The starting design was a 120-residue nanobody, and modelling found no reliable way to seat it on its target, a chondroitin polymerase from Bacteroidota.

The target sequence: MTASLIIATYNWPRALKLVLESALKQTVLPDEILIADDGSTSETKNLVEEFQQKTSLPIHHIWHEDDGFRLSEIRNKSIKAAKSDYIIQVDGDTVLHPDFVKNHLHLAETNTFLSGSRVLLSEEVSKIAEQEILIKFSPFSKGIKNRFNATYLPLLNVFRKPKNEPLEKLIFQVRGCNMSFWKKDLLEVNGYNEDIRGWGREDSEIALRLLKKGVGFKKIKNAAIQYHLHHKEAPKNQLPFNDQLLNEAKKMKAFTTRNGIEKL

The starting nanobody: EVQLVESGGGVVQPGGSLRLSCAASGFTFSRKIMSWVRQAPGKGPEWVSSITQKGGLTLYADSVKGRFTISRDNSKNTLYLQMNSLRPEDTALYYCAKESSNRDIGFDYSSQGTLVTVSS

Folding the sequences together gives this model.
């Protein structure tokens, strides 16, 4: 199977650099990388071009104009452009464990989407990582929260099965910064709902529609590890609106969105 | 320059109706989610209603469902709020808000608003 790694970013080239460095050092490389760029300035473009010259691995810069927080839209553009069977989705501030891609591909199952967890780095460790281009972390390093989540135990996942819980509970267990999907499953639900703007709920909403379609959800623990750089929280002004969009999707019988990859 | 100018407020008796308008300029209206927000005397802002870019989905606060109707006319760059069965607790300064192009701010709104007073 082939894999596309999609990395979402906005105006944080120092973080994106760390994520790209870690992506190029994967024990199993993706077949391509797509940078889902939500309107960054030229500094980000210059960084991506630098990496494009550095490797034979295809890196595609998917960009649109800076016009608000439009993560759903830029992810859809990147999904549409992706050429691989399998989509691995991360954020541009989540540094990847060397086996991150390997773990997602090894744990992939037909008719199933995955979500892993994240390890939160302190502000101090994050600044050092940016300054020194540090991409390797120990579960015992200073500035690691919840050290068990940082512990690499991939065999814990060998017999995990898709969760059997109510939809309403499952959709809040996903982390958009650490998910993977079959491209065909994403296309069948018409991707992300682009009416969701601003921070929050885009991951829960697509998970809801995948579950309604009959795609299973499997949580990954102690594998597919990523280290989340410290940053200020995004404004949550649109979260009440996004909660209402999620509630409307819960009520609908359909599992496709009208405002997705295709405009219906 | 972005401008949002509300009109249609006034004094009305309980059970009455008003229609608010918001004239928009300085941005591509049809590309933005639009909202109504209100602020009653001595209270913080309260979200009232939102409408998607092409009007395909409308959302309402529980306090106004069934009584208020949001709509938009993208050819006239105008947002509307039809308010029926008005109650004294609907008394507030009503603001039109647009989805912000600045991702650190969720919505931009005018400083003026239009006053709705519901009293006997």
């Amino acid at each position: 199977m082939t894999a596309s790694l999609i990395i979402a970013t906005y105006n944080w080239p120092r973080a994106l650099k760390l994520v790209l460095e870690s992506a190029l050092k994967q024990t199993v490389l993706p077949d391509e990388i797509l940078i889902a760029d939500d309107g960054s300035t030229s500094e980000t473009k210059n960084l991506v071009e630098e990496f494009q010259q550095k490797t034979s691995l295809p890196i595609h810069h998917i960009w649109h104009e800076d016009d608000g927080f439009r993560l759903s839209e830029i992810r859809n553009k990147s999904i549409k452009a992706a050429k691989s069977d399998y989509i691995i989705q991360v954020d541009g501030d989540t540094v990847l464990h060397p086996d991150f891609v390997k773990n997602h591909l090894h744990l992939a199952e037909t008719n199933t989407f995955l979500s892993g967890s994240r390890v939160l780095l302190s502000e101090e460790v994050s600044k050092i990582a940016e300054q020194e281009i540090l991409i390797k972390f120990s579960p015992f390093s200073k500035g690691i929260k919840n050290r068990f989540n940082a512990t690499y135990l991939p065999l814990l996942n060998v017999f995990r099965k898709p969760k059997n819980e109510p939809l309403e509970k499952l959709i809040f267990q996903v982390r958009g910064c650490n998910m993977s999907f079959w491209k065909k499953d994403l296309l069948e639900v018409n991707g992300y709902n682009e009416d969701i703007r601003g921070w929050g709920r885009e991951d829960s909403e697509i998970a809801l529609r995948l579950l309604k379609k009959g795609v299973g959800f499997k949580k990954i623990k102690n594998a597919a590890i990523q280290y989340h750089l410290h940053h200020k929280e995004a404004p949550k002004n649109q979260l009440p609106f996004n909660d209402q969009l999620l509630n409307e999707a819960k009520k609908m019988k359909a599992f496709t969105t009208r405002n997705g990859i295709e405009k219906l | 320059e972005v401008q949002l100018v509300e009109s249609g407020g006034g004094v009305v008796q309980p059970g009455g109706s008003l229609r608010l308008s918001c004239a928009a300029s300085g941005f591509t209206f049809s590309r933005k989610i639009m909202s109504w927000v209100r602020q009653a005397p001595g209270k913080g802002p309260e979200w009232v209603s939102s409408i998607t870019q092409k009007g395909g989905l409308t959302l309402y606060a529980d306090s106004v469902k069934g009584r208020f109707t949001i709509s938009r006319d993208n050819s006239k760059n105008t947002l509307y709020l039809q308010m029926n069965s008005l109650r004294p607790e609907d008394t507030a300064l009503y603001y039109c808000a647009k989805e912000s192009s600045n991702r650190d701010i969720g919505f931009d709104y005018s400083s003026q608003g239009t006053l709705v007073t519901v009293s006997s």

Residues were numbered sequentially along each chain, without an antibody scheme. All structures and binding outcomes were computed, and none was measured.

Trial 1 made the substitution F107Q in the binder, where F107 had no assignable partners. The resulting complex was predicted to be looser than with the parent sequence, meaning the best design so far. The variant also lacked a dependable placement, so contacts could not explain the decline.

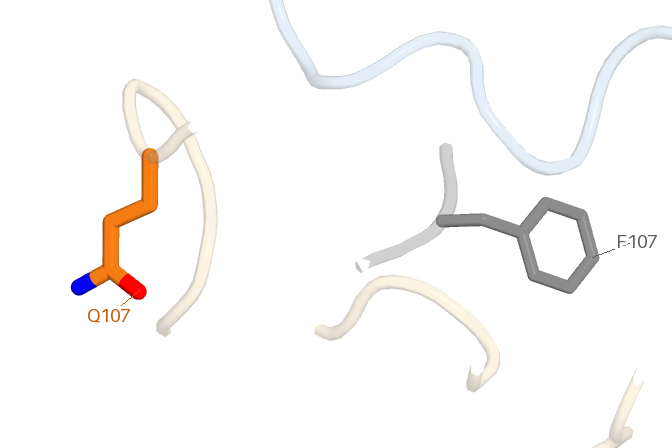
F107Q, with the old side chain in gray overlaid on the new pose and the new one in orange; target residues, elsewhere blue, are too distant to appear. These views use one predicted model apiece and draw its polar contacts as dashes; some don't hold up in repeat predictions, and the text doesn't count them.

Trial 2 applied S50R/G106F to the same parent, again with no old contacts to go on. Predicted binding went up, and this became the parent sequence. A defined interface appeared: binder R50 hydrogen-bonded to target Q238 and lay against F241, while binder F106 rested on target R197 and Q238. Both larger side chains plausibly supplied contact surface, but neither could be credited alone.

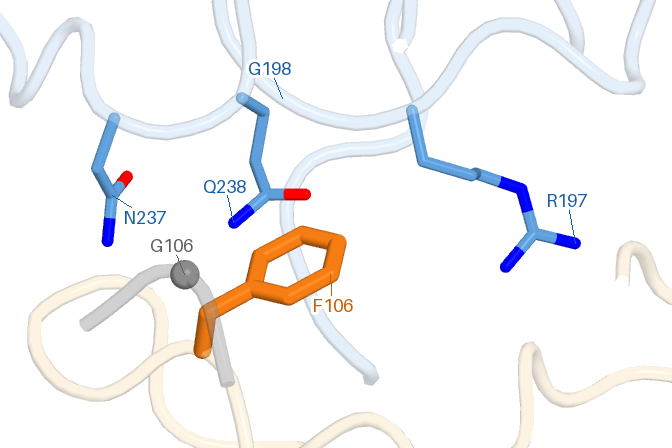
G106F beside target R197, G198, N237 and Q238.

Trial 3 introduced S101Y. The binder's serine had nestled against target D67, hydrogen-bonding to it, and shared a backbone hydrogen bond with G68. Modelled binding deteriorated sharply, and the nanobody no longer had a clear placement. Tyrosine keeps a hydroxyl, but its ring was probably too large for such a close approach to this loop.

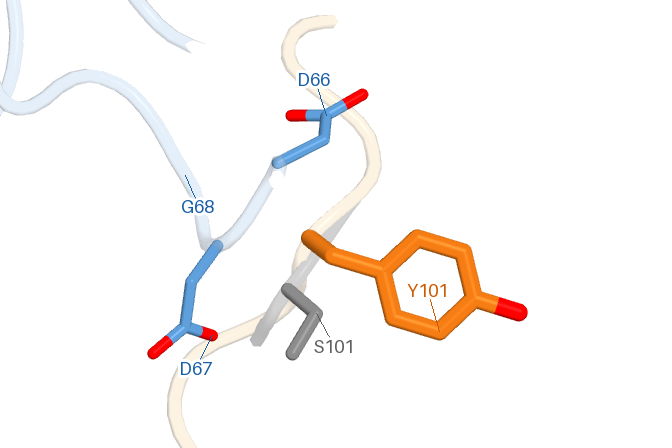
S101Y beside target D66, D67 and G68.

Trial 4 combined Q53Y/S101F. Binder Q53 had only grazed target E194, D195 and R197, while S101 held the loop at D67 and G68. The complex was predicted to be far looser than the parent's, with no trustworthy arrangement. Bulk at 101 was again a suspect, although the pairing left the effect of Q53Y unknown.

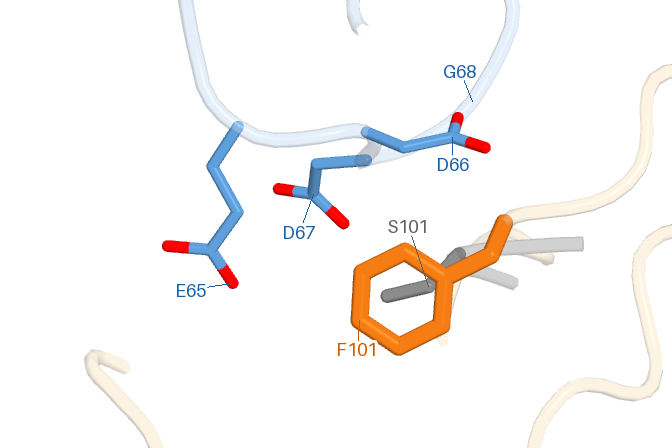
S101F beside target E65, D66, D67 and G68.

Trial 5 tested L57V, at a binder leucine lying against Q244, L245 and E248 on a target helix. Computed binding rose, and the substitution was carried forward. Valine kept only the contact with L245. A side chain branching close to the backbone may have fitted the helix more comfortably, though the contacts alone did not explain the gain.

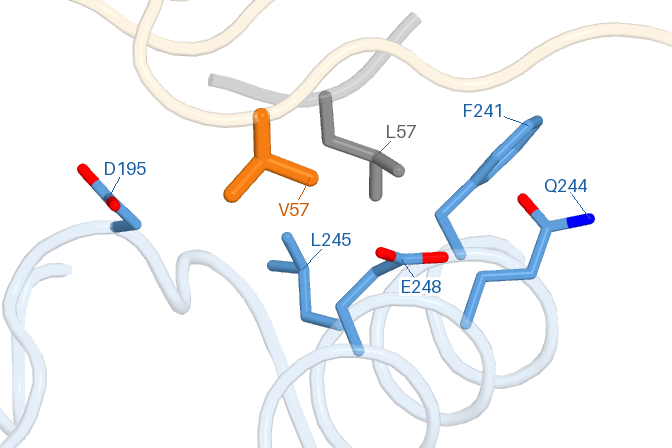
L57V with target D195, F241, Q244, L245 and E248.

Trial 6 made S100H, where the binder's serine had just brushed target G68. Predicted binding deteriorated, so the parent stayed. Histidine brushed G68 just as lightly, leaving no clear explanation in the contacts. Perhaps a larger residue disturbed the binder loop that carried S101.

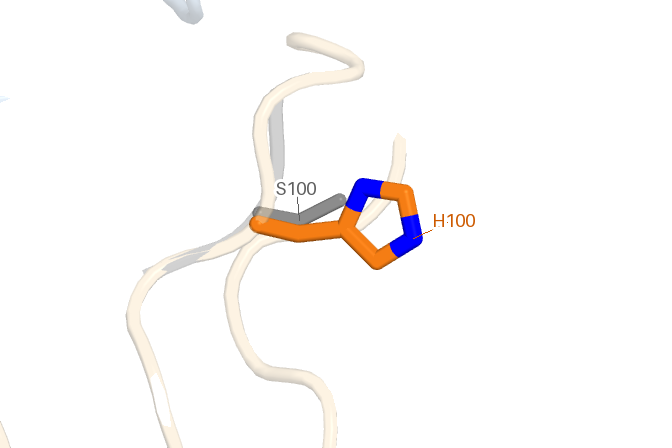
S100H, with no target residue near enough to show.

Trial 7 changed both serines with S100D/S101K, the first at the fringe of target G68 and the second bonded to D67 and G68. The modelled complex was much looser than with the parent sequence and had no settled geometry. Lysine might seem a natural partner for an aspartate, but its length probably suited this tight approach poorly. The new aspartate at 100 could also have contributed.

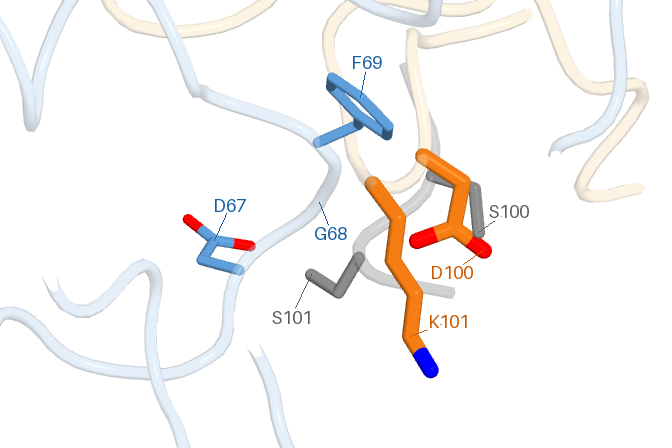
S100D/S101K overlaid on the earlier design's pose, with target D67, G68 and F69.

Trial 8 turned to R103T. This binder arginine had formed a salt bridge with target D38 and pressed against Y10, G68 and F69. Predicted binding fell steeply, and the variant could not be placed with confidence. Short, uncharged threonine presumably could neither reach the aspartate nor cover the aromatic surface beside it.

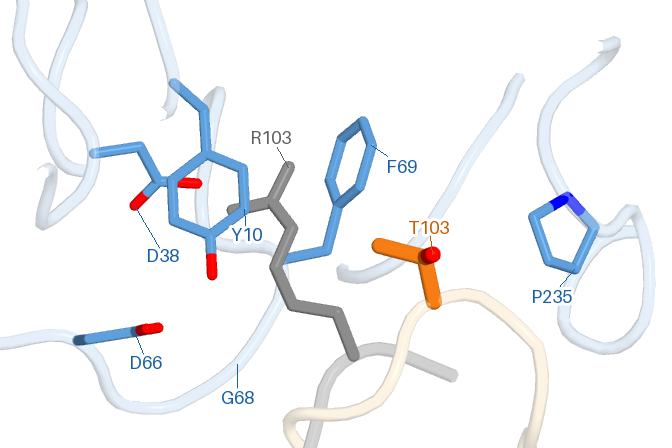
R103T among target Y10, D38, D66, G68, F69 and P235.

Trial 9 tried S100K, replacing the binder serine that skimmed target G68. Computed binding deteriorated greatly, and no reliable interface remained. Losing so faint a contact hardly accounted for that. As with histidine, a larger side chain may have upset the shape of the binder loop.

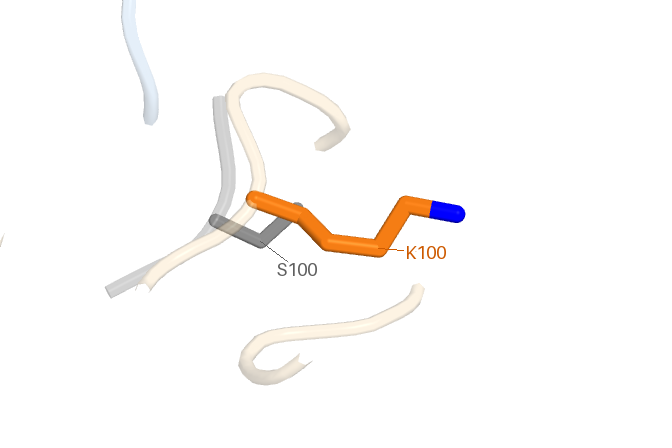
S100K, with no target residue within drawing distance.

Trial 10 introduced G56Y at a binder glycine with no consistent target partner. The complex was predicted to be tighter, and this variant became the parent sequence. The tyrosine lay against target R258 and N259, and elsewhere binder R31 gained a backbone hydrogen bond to target R197. The ring likely reached a loop surface that glycine, lacking a side chain, had left uncovered.

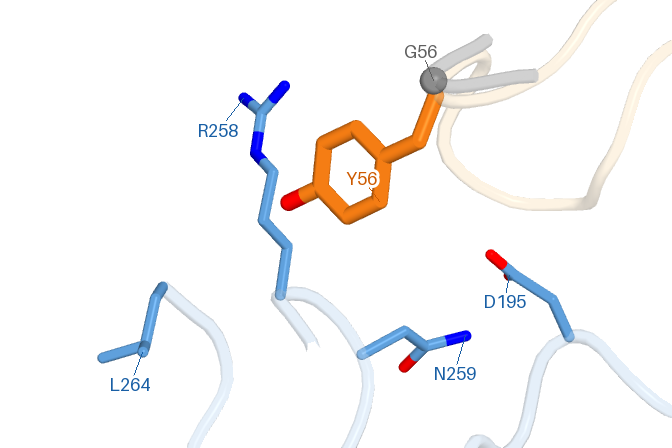
G56Y with target D195, R258, N259 and L264.

Trial 11 paired Q53V/R103Y. In this parent, binder Q53 hydrogen-bonded to the backbone of target E194 and leaned on R197, while R103 engaged target D38, Y10, G68 and F69. Expected binding dropped far below the parent's, with no credible placement. Valine has no polar side chain and tyrosine no positive charge, so either loss could have mattered.

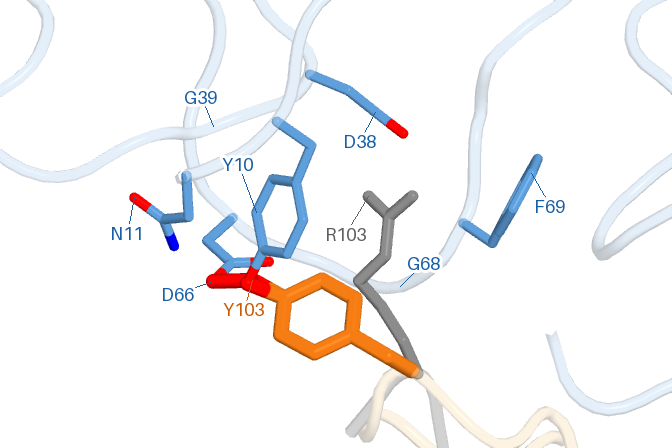
R103Y among target residues including Y10, D38, G68 and F69.

Trial 12 tested S101F alone, at the binder serine bonded to target D67 and G68. Modelled binding deteriorated severely, and the nanobody's position became uncertain. This substitution was therefore damaging even without Q53Y. Together with the tyrosine and lysine variants, it suggested that the site needed a small hydrogen-bonding side chain.

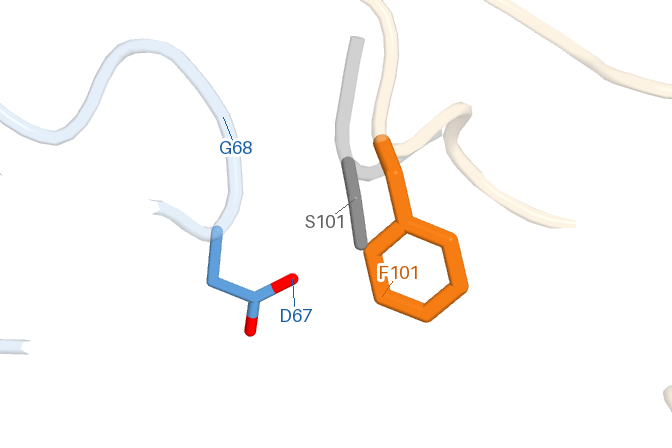
S101F beside target D67 and G68.

Trial 13 made K54F, where the binder's lysine had scarcely reached target N259. The predicted complex was tighter, and the substitution joined the parent sequence. Phenylalanine sat against N259, which binder Y56 also touched. A flat ring probably covered this patch better than a flexible lysine, whose charge may also have been unwelcome near target K263.

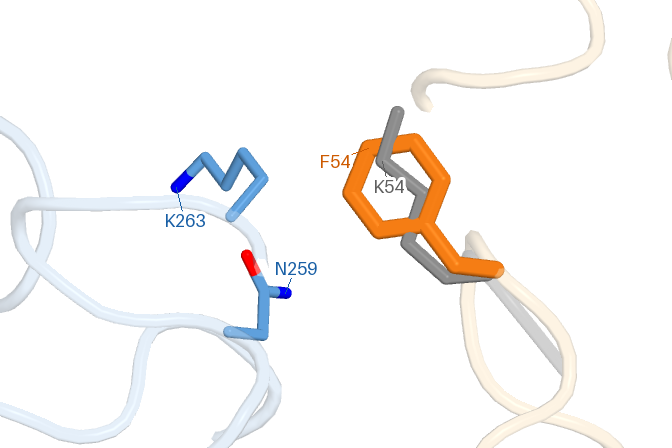
K54F beside target N259 and K263.

Trial 14 tried I105L, at a binder isoleucine with no lasting target contact. Computed binding was about level, and the parent was retained. Leucine grazed target N237 and Q238, and binder L59 came against target F241. Those additions apparently counted for little in this exchange of similar hydrophobic residues.

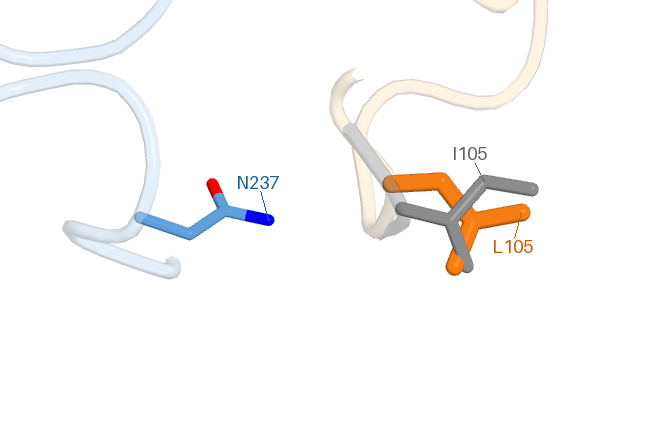
I105L beside target N237.

Trial 15 introduced R31N. The binder's arginine had made a salt bridge with target E65 and a backbone hydrogen bond to R197. Predicted binding remained comparable, so R31 stayed. Asparagine preserved the backbone bond without the salt bridge, suggesting that this charge pair contributed little.

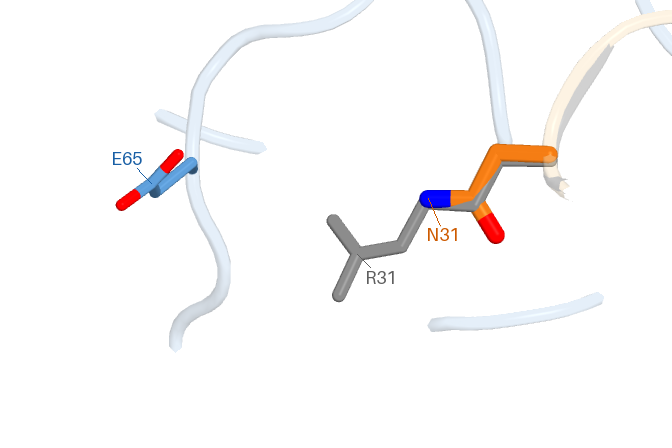
R31N beside target E65.

Trial 16 combined F54M/R103N/F106K. Binder F54 had rested on target N259, and F106 on target Q238. Binder R103 had paired with target D38, lain against Y10, G68 and F69, and hydrogen-bonded to the G68 backbone. The complex was predicted to be far looser than the parent's, and no dependable arrangement emerged. Losing R103 could have sufficed, judging from R103T, but two aromatic rings went with it.

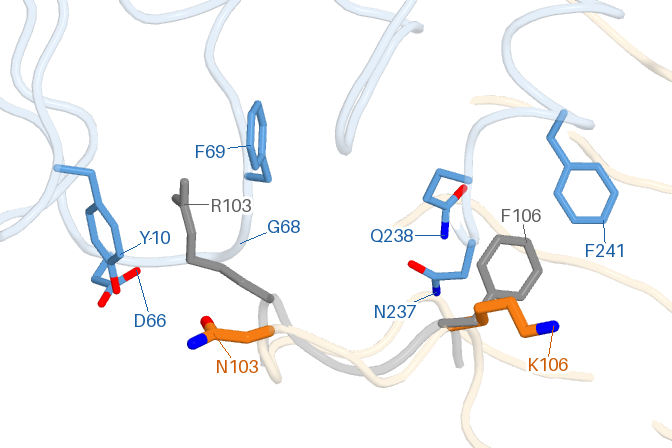
R103N and F106K with target residues including Y10, G68, F69, Q238 and F241.

Trial 17 made R50S/V57I/D104G. Binder R50 had lain against target F241 and V57 against L245, while D104 just reached target P235. Predicted binding went up, and all three substitutions were kept. S50 and I57 retained those partners, and G104 brushed P235 and N237. Binder I33 and L59 gained contact with target F241, and L59 also with E248, while binder W47 left F241 and S101 kept its hydrogen bond to D67 but sat less snugly against it. The smaller residue at 50 may have let the binder resettle around the helix, though no substitution was isolated.

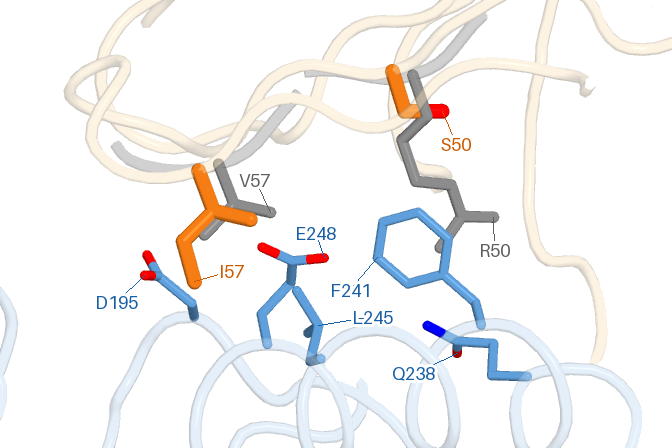
R50S and V57I with target D195, Q238, F241, L245 and E248.

That variant was the best of the series, ranking far above the start, with a confidently predicted interface. It differed from the start by K54F/G56Y/L57I/D104G/G106F, position 50 having returned to serine.

Its sequence: EVQLVESGGGVVQPGGSLRLSCAASGFTFSRKIMSWVRQAPGKGPEWVSSITQFGYITLYADSVKGRFTISRDNSKNTLYLQMNSLRPEDTALYYCAKESSNRGIFFDYSSQGTLVTVSS

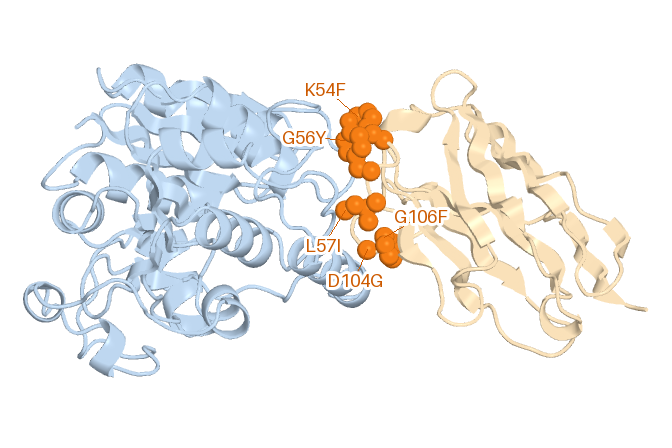
The whole final complex, with the target pale blue, the binder pale orange and side chains that differ from the start as orange spheres.

So what did this target want from a binder? The predictions most clearly favored a small serine at binder position 101, hydrogen-bonded to the target's D67–G68 loop, and a long, positive arginine at 103, reaching target D38 alongside Y10 and F69. They also favored aromatic rings at 54 and 56 against the target loop around N259.

Along the target helix, the preferred binder surface was mostly hydrophobic: valine or isoleucine at 57 against target L245, with I33, L59 and F106 around target F241. Polar contacts completed the best model, joining binder K32 to target D67, binder E99 to target R197 and binder Q53 to the target's E194 backbone, though none was tested alone. Positions 31 and 105 tolerated the one replacement each received. What the predictions argued against was glutamine in place of F107, larger residues at 100 and, above all, bulk at 101 or the loss of arginine at 103.